User: How can a minibinder grip a helical patch where greasy side chains, including tryptophans, lie beside positively charged arginines? The target is a redoxin domain-containing protein from Actinomycetes.

Target sequence: MFSDAMRTSVERSLHGGHRHGTKGEQAMTQTISTAGYNYAHFGFEHRTMDHFGGVRIGEAAPDFTATRLDGTRVRLSDFRGTPIVLETGSVSCPMFVSHIEQMNALARRYPDVLFLVLYVREAHPGQHVRAHQNAAEKAAAARMVVVQEGEGRVILIDDLAGTAHRQYGAMPNTVHVIDSQGGVVFRAMWNDVSAVDAALQRVPAGQEVAAVQTRFRPAGLHTLVRVLRRAGWRAVWDFMIAFPRVAGAHLRPSHLRAFTEPPPELS

Starting binder: GLREEMEDVVLGYRELEEIFEERKAELRAEGGGEAEEELEQVRAMQDLVREAYALVMEAWEAQDPELFREVLREL

The two are predicted to dock like this:
Amino acid sequence: MFSDAMRTSVERSLHGGHRHGTKGEQAMTQTISTAGYNYAHFGFEHRTMDHFGGVRIGEAAPDFTATRLDGTRVRLSDFRGTPIVLETGSVSCPMFVSHIEQMNALARRYPDVLFLVLYVREAHPGQHVRAHQNAAEKAAAARMVVVQEGEGRVILIDDLAGTAHRQYGAMPNTVHVIDSQGGVVFRAMWNDVSAVDAALQRVPAGQEVAAVQTRFRPAGLHTLVRVLRRAGWRAVWDFMIAFPRVAGAHLRPSHLRAFTEPPPELS
Amino acid sequence: GLREEMEDVVLGYRELEEIFEERKAELRAEGGGEAEEELEQVRAMQDLVREAYALVMEAWEAQDPELFREVLREL
Repeated sequence: MFSDAMRTSVERSLHGGHRHGTKGEQAMTQTISTAGYNYAHFGFEHRTMDHFGGVRIGEAAPDFTATRLDGTRVRLSDFRGTPIVLETGSVSCPMFVSHIEQMNALARRYPDVLFLVLYVREAHPGQHVRAHQNAAEKAAAARMVVVQEGEGRVILIDDLAGTAHRQYGAMPNTVHVIDSQGGVVFRAMWNDVSAVDAALQRVPAGQEVAAVQTRFRPAGLHTLVRVLRRAGWRAVWDFMIAFPRVAGAHLRPSHLRAFTEPPPELS
Repeated sequence: GLREEMEDVVLGYRELEEIFEERKAELRAEGGGEAEEELEQVRAMQDLVREAYALVMEAWEAQDPELFREVLREL
């Protein structure tokens, strides 16, 4: 009953076609400060594992404007009435890349749920995938995810300042489940496909979603190396230099407490 | 499981070795004092990575030598 007609309606809404954001909007976007958000080189100071901020379970999902790959603008609230799975990512994020195939499969199993990617700052910039200096560069990076990694979900590109990304916690690879009324019912600091699946099974029945537990599962070494190599030697080197401190931070009690909502399972 | 973890690490390490060799070749071709300084840093990092990899390989060989040899043979 919902499958084809709902998908067609959503597809038409997502492919709306008319252009908002004329020269005036471009000028406004160009004046928006990006200071302090994008970083040219990954370092230990850019780890965001100590605190998972942004919208909380039980709160209304913050609305935002984003740009689709075809250049059309959309608002998150345009999709009110449909449950949403919103994952943040970038082509230089090994965690994000490692989840793409499984998230594509999950989206196919839940045709009544809208699966969205919020494209954010580059997690591991290098000379071939650099920190975004303009909207065109960010859009080009987002297209690489589709072309090179087979991303099948709808990509919403955040602005250069990361306005939406900050509202959702500013972590490299988070996920939020938003119910049809626009409320956040589940979130994870690091995407966990099995946990999202478990949360989605509980939403239609009105069951408590907050009891779903998550597990941090780092990207495999082969995926990590492939993603960093694509970004360039600078990304590889920066990661190598930061790795001992980043690895140590994952094991500290403060990191474990950052996963208390719901509590994370460690691999 | 364990086979998949072994394969992942072996394949990732082989690609990482290629990346290090490629960078060293670039620096040798560039030449000069700054390139020589970076070349030494890259060599030192590569040595650390090789040492870590050897420890993992030794642990896996001790854990399941038949599987370990099979994985290496097939890759």

Reply: It has to satisfy both kinds of chemistry. The starting binder's first helix brings acidic and nonpolar side chains to the target between Gly220 and Met240, while its second helix meets target Trp233, Trp237 and Met240. All structures and binding effects here are computed, with no experimental test.

User: What does E18L do in the first round?

Reply: E18L is predicted to be very harmful. Binder Glu18, on the first helix, forms a salt bridge with target Arg229. Leucine cannot pair with that charge, which may be why the variant has no reliable bound arrangement.

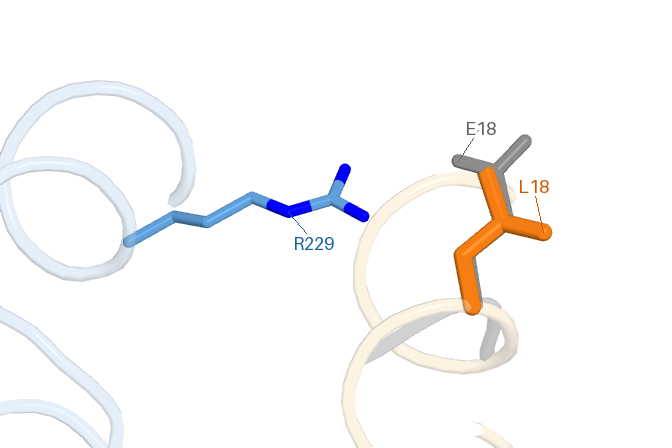
E18L is overlaid on the reference pose by target Arg229, with the old side chain gray, the new one orange and target residues blue. Here and below, any dashes link polar atoms that lie close in one sampled model; some don't hold up in repeat predictions, and the text doesn't count them.

User: And V42F, on the second helix?

Reply: The prediction for V42F is severe harm. Binder Val42 rests against target Trp233, whereas the variant cannot be placed with confidence. A phenyl ring is probably too bulky for that space.

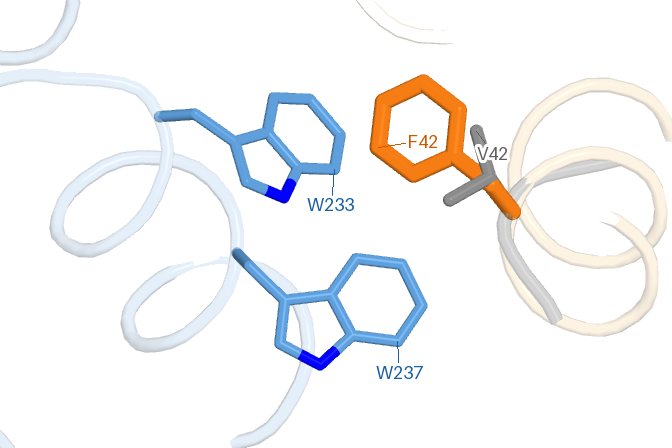
V42F is laid onto the reference pose beside target Trp233 and Trp237.

User: What about reversing a charge with E15K?

Reply: E15K is expected to be very harmful. Binder Glu15, on the first helix, hydrogen-bonds to target His222, lies against Val225 and forms a salt bridge with Arg229. Lysine would plausibly repel that arginine, and no convincing complex emerges.

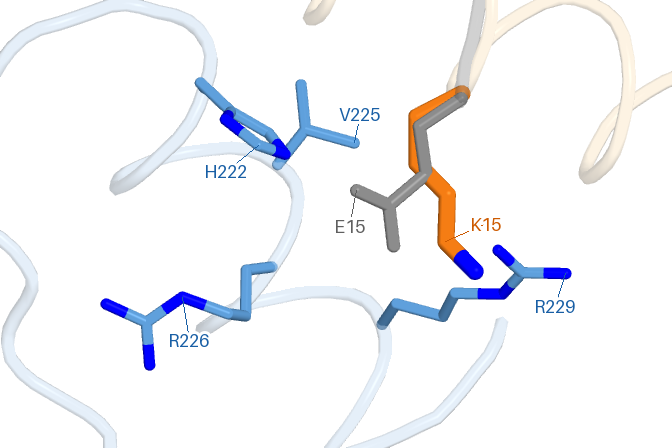
E15K is overlaid on the reference pose with target His222, Val225, Arg226 and Arg229.

User: How does L48A fare?

Reply: L48A is predicted to be helpful, and this variant becomes the reference. Neither leucine nor alanine at this second-helix position keeps a steady contact with the target, so the contacts do not explain the gain.

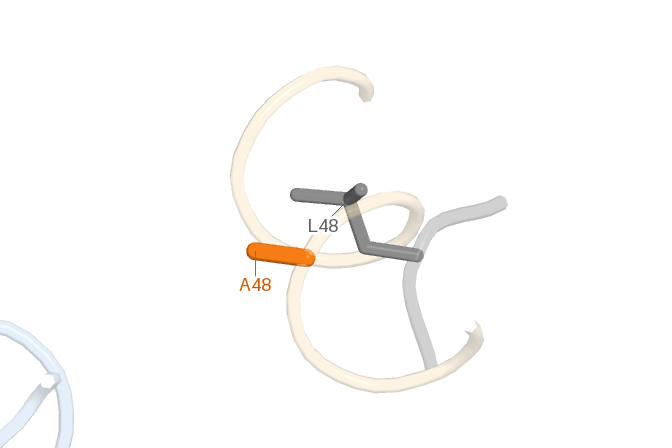
L48A is shown with no target residue near enough to draw.

User: With Ala48 in the binder, what does E15L do?

Reply: A large harmful effect is predicted for E15L, with no dependable docking. Leucine might still touch target Val225, but it cannot make glutamate's polar bonds to His222 and Arg229. Since lysine also fails, losing those bonds may be damaging even without repulsion.

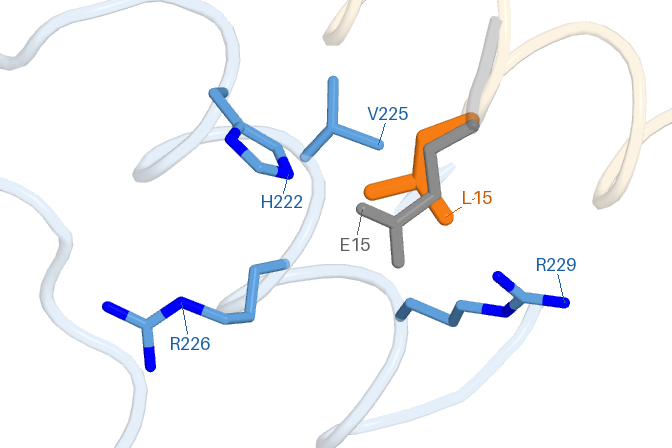
E15L is superimposed on the reference pose among target His222, Val225, Arg226 and Arg229.

User: And the substitution F20L?

Reply: F20L comes out as very harmful in the predictions. Binder Phe20, on the first helix, leans on target Trp233, and with leucine the binding geometry becomes uncertain. A smaller, nonaromatic side chain may cover the tryptophan poorly.

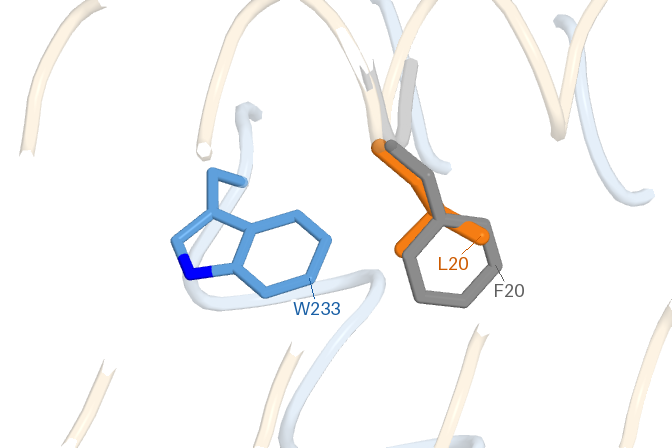
F20L is shown beside target Trp233.

User: What happens with M45Q?

Reply: M45Q is predicted to do great harm. Binder Met45 reaches from the second helix to target Trp237 and Met240, but the variant has no trustworthy placement. Glutamine is similar in length, so its polar amide is the likely mismatch with this greasy surface.

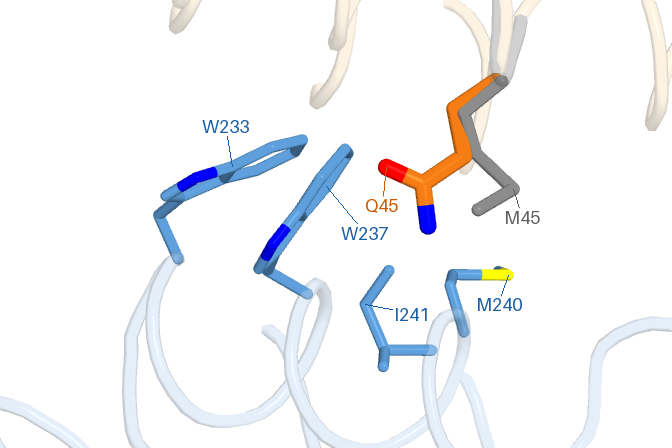
M45Q is laid onto the reference pose with target Trp233, Trp237, Met240 and Ile241.

User: What about Y13R?

Reply: Y13R is expected to be strongly harmful. Binder Tyr13, on the first helix, only grazes target Leu221, yet arginine leaves the complex poorly defined. So faint a contact does not explain the loss.

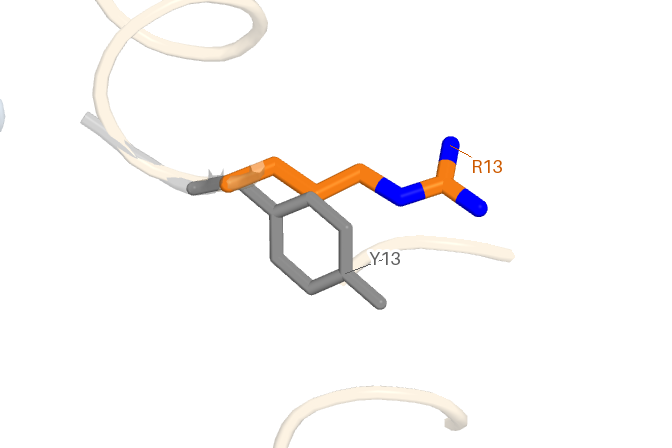
Y13R is overlaid on the reference pose, with no target residue close enough to draw.

User: How does D8E compare with the reference?

Reply: D8E is predicted to be very harmful. Binder Asp8, early in the first helix, nestles against target Gly220 and Leu221 and hydrogen-bonds to the backbone of Leu221 and His222. A target helix begins there, and a helix's exposed amide groups generally suit a carboxylate. Glutamate keeps the charge but yields no credible fit, suggesting that reach matters.

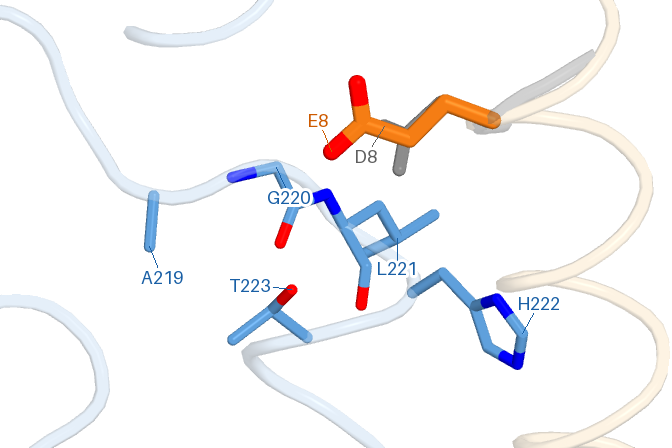
D8E is superimposed on the reference pose by target Gly220, Leu221 and His222.

User: And G12I?

Reply: Severe harm is the prediction for G12I. Binder Gly12, on the first helix, just brushes target Leu221, His222 and Val225. Isoleucine probably crowds this close approach, and the variant has no clear bound position.

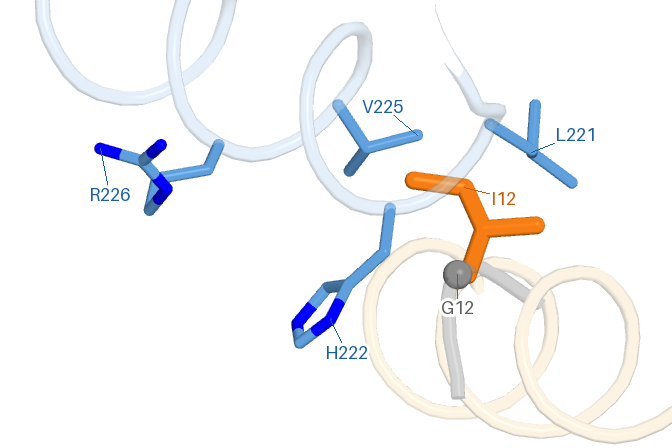
G12I is laid onto the reference pose with target Leu221, His222, Val225 and Arg226.

User: What does F20R do?

Reply: F20R is modelled as very harmful. Arginine can stack on tryptophan, but here the contact of binder Phe20 with target Trp233 gives way to an unreliable complex. Taken with the leucine result, this suggests a preference for an aromatic ring.

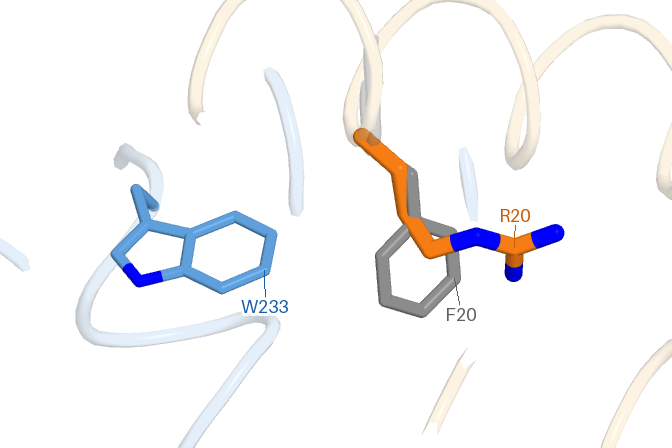
F20R is overlaid on the reference pose next to target Trp233.

User: How does the round with I19V go?

Reply: I19V is predicted to be helpful and joins L48A in the reference. Like isoleucine, binder Val19 sits on the first helix against target Arg229, Trp233 and Val236. The smaller side chain may fit more comfortably, though the unchanged partners leave the reason open.

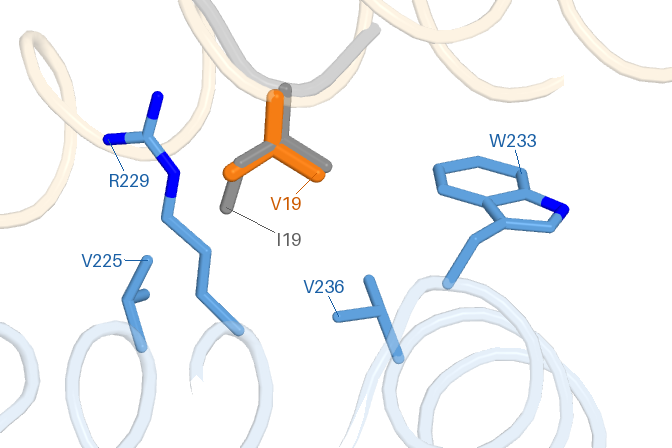
I19V is shown among target Val225, Arg229, Trp233 and Val236.

User: What about D8S?

Reply: D8S is expected to do great harm. Where binder Asp8 bonds to the backbone of target Leu221 and His222, serine offers only a short, neutral hydroxyl, and no convincing docking results. As glutamate fails too, both charge and length seem to count.

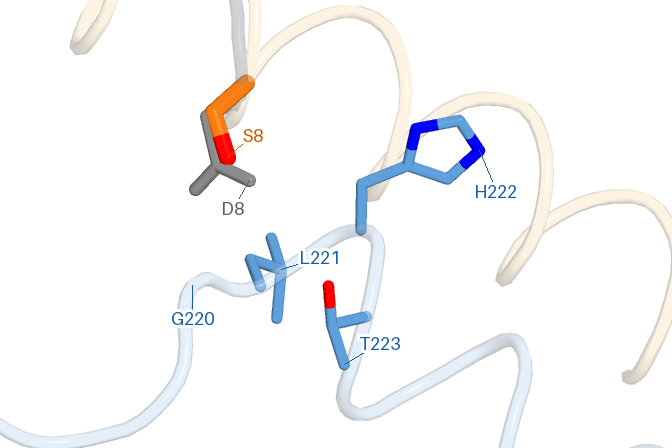
D8S is superimposed on the reference pose with target Gly220, Leu221, His222 and Thr223.

User: And Q41K?

Reply: The prediction for Q41K is helpful, so it enters the reference. Binder Gln41, on the second helix, lies against target Trp237, and Lys41 does the same. Lysine's long hydrocarbon stem and positive tip may suit the aromatic face better.

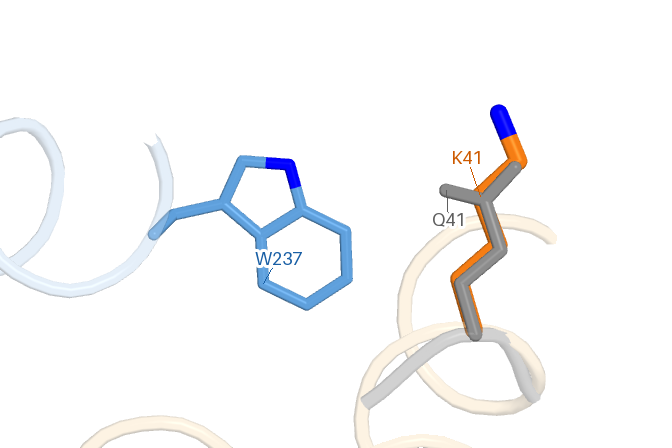
Q41K is shown beside target Trp237.

User: Which design is best overall?

Reply: The best carries L48A+I19V+Q41K. It is predicted to be far better than the start, and its interface is modelled with confidence.

Final binder: GLREEMEDVVLGYRELEEVFEERKAELRAEGGGEAEEELEKVRAMQDAVREAYALVMEAWEAQDPELFREVLREL

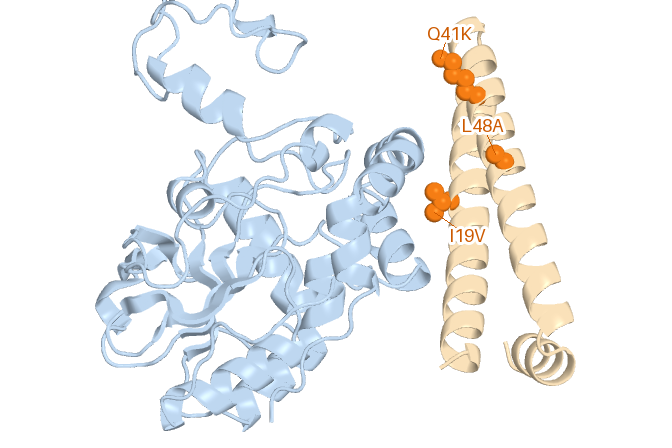
The final complex shows the target in pale blue and the binder in pale orange, with side chains changed by L48A+I19V+Q41K as orange spheres.

User: What does this target want from a binder?

Reply: The predictions favor well-placed acids next to closely fitted nonpolar side chains. Binder Asp8 meets the start of the target helix, and binder Glu15 and Glu18 pair with target Arg229, as does binder Glu22, which no round varies. Around target Trp233, they favor a compact Val19, an aromatic Phe20 and a small Val42 on the binder. Against target Trp237, they favor binder Lys41 and the nonpolar Met45. Alanine is preferred to leucine at binder position 48, for reasons that remain unclear.

The changes to avoid in the binder, according to the predictions, are lengthening or neutralizing Asp8, removing the acid at 15 or 18, adding bulk at 12 or 42, losing the ring at 20, making 45 polar, and exchanging Tyr13 for arginine.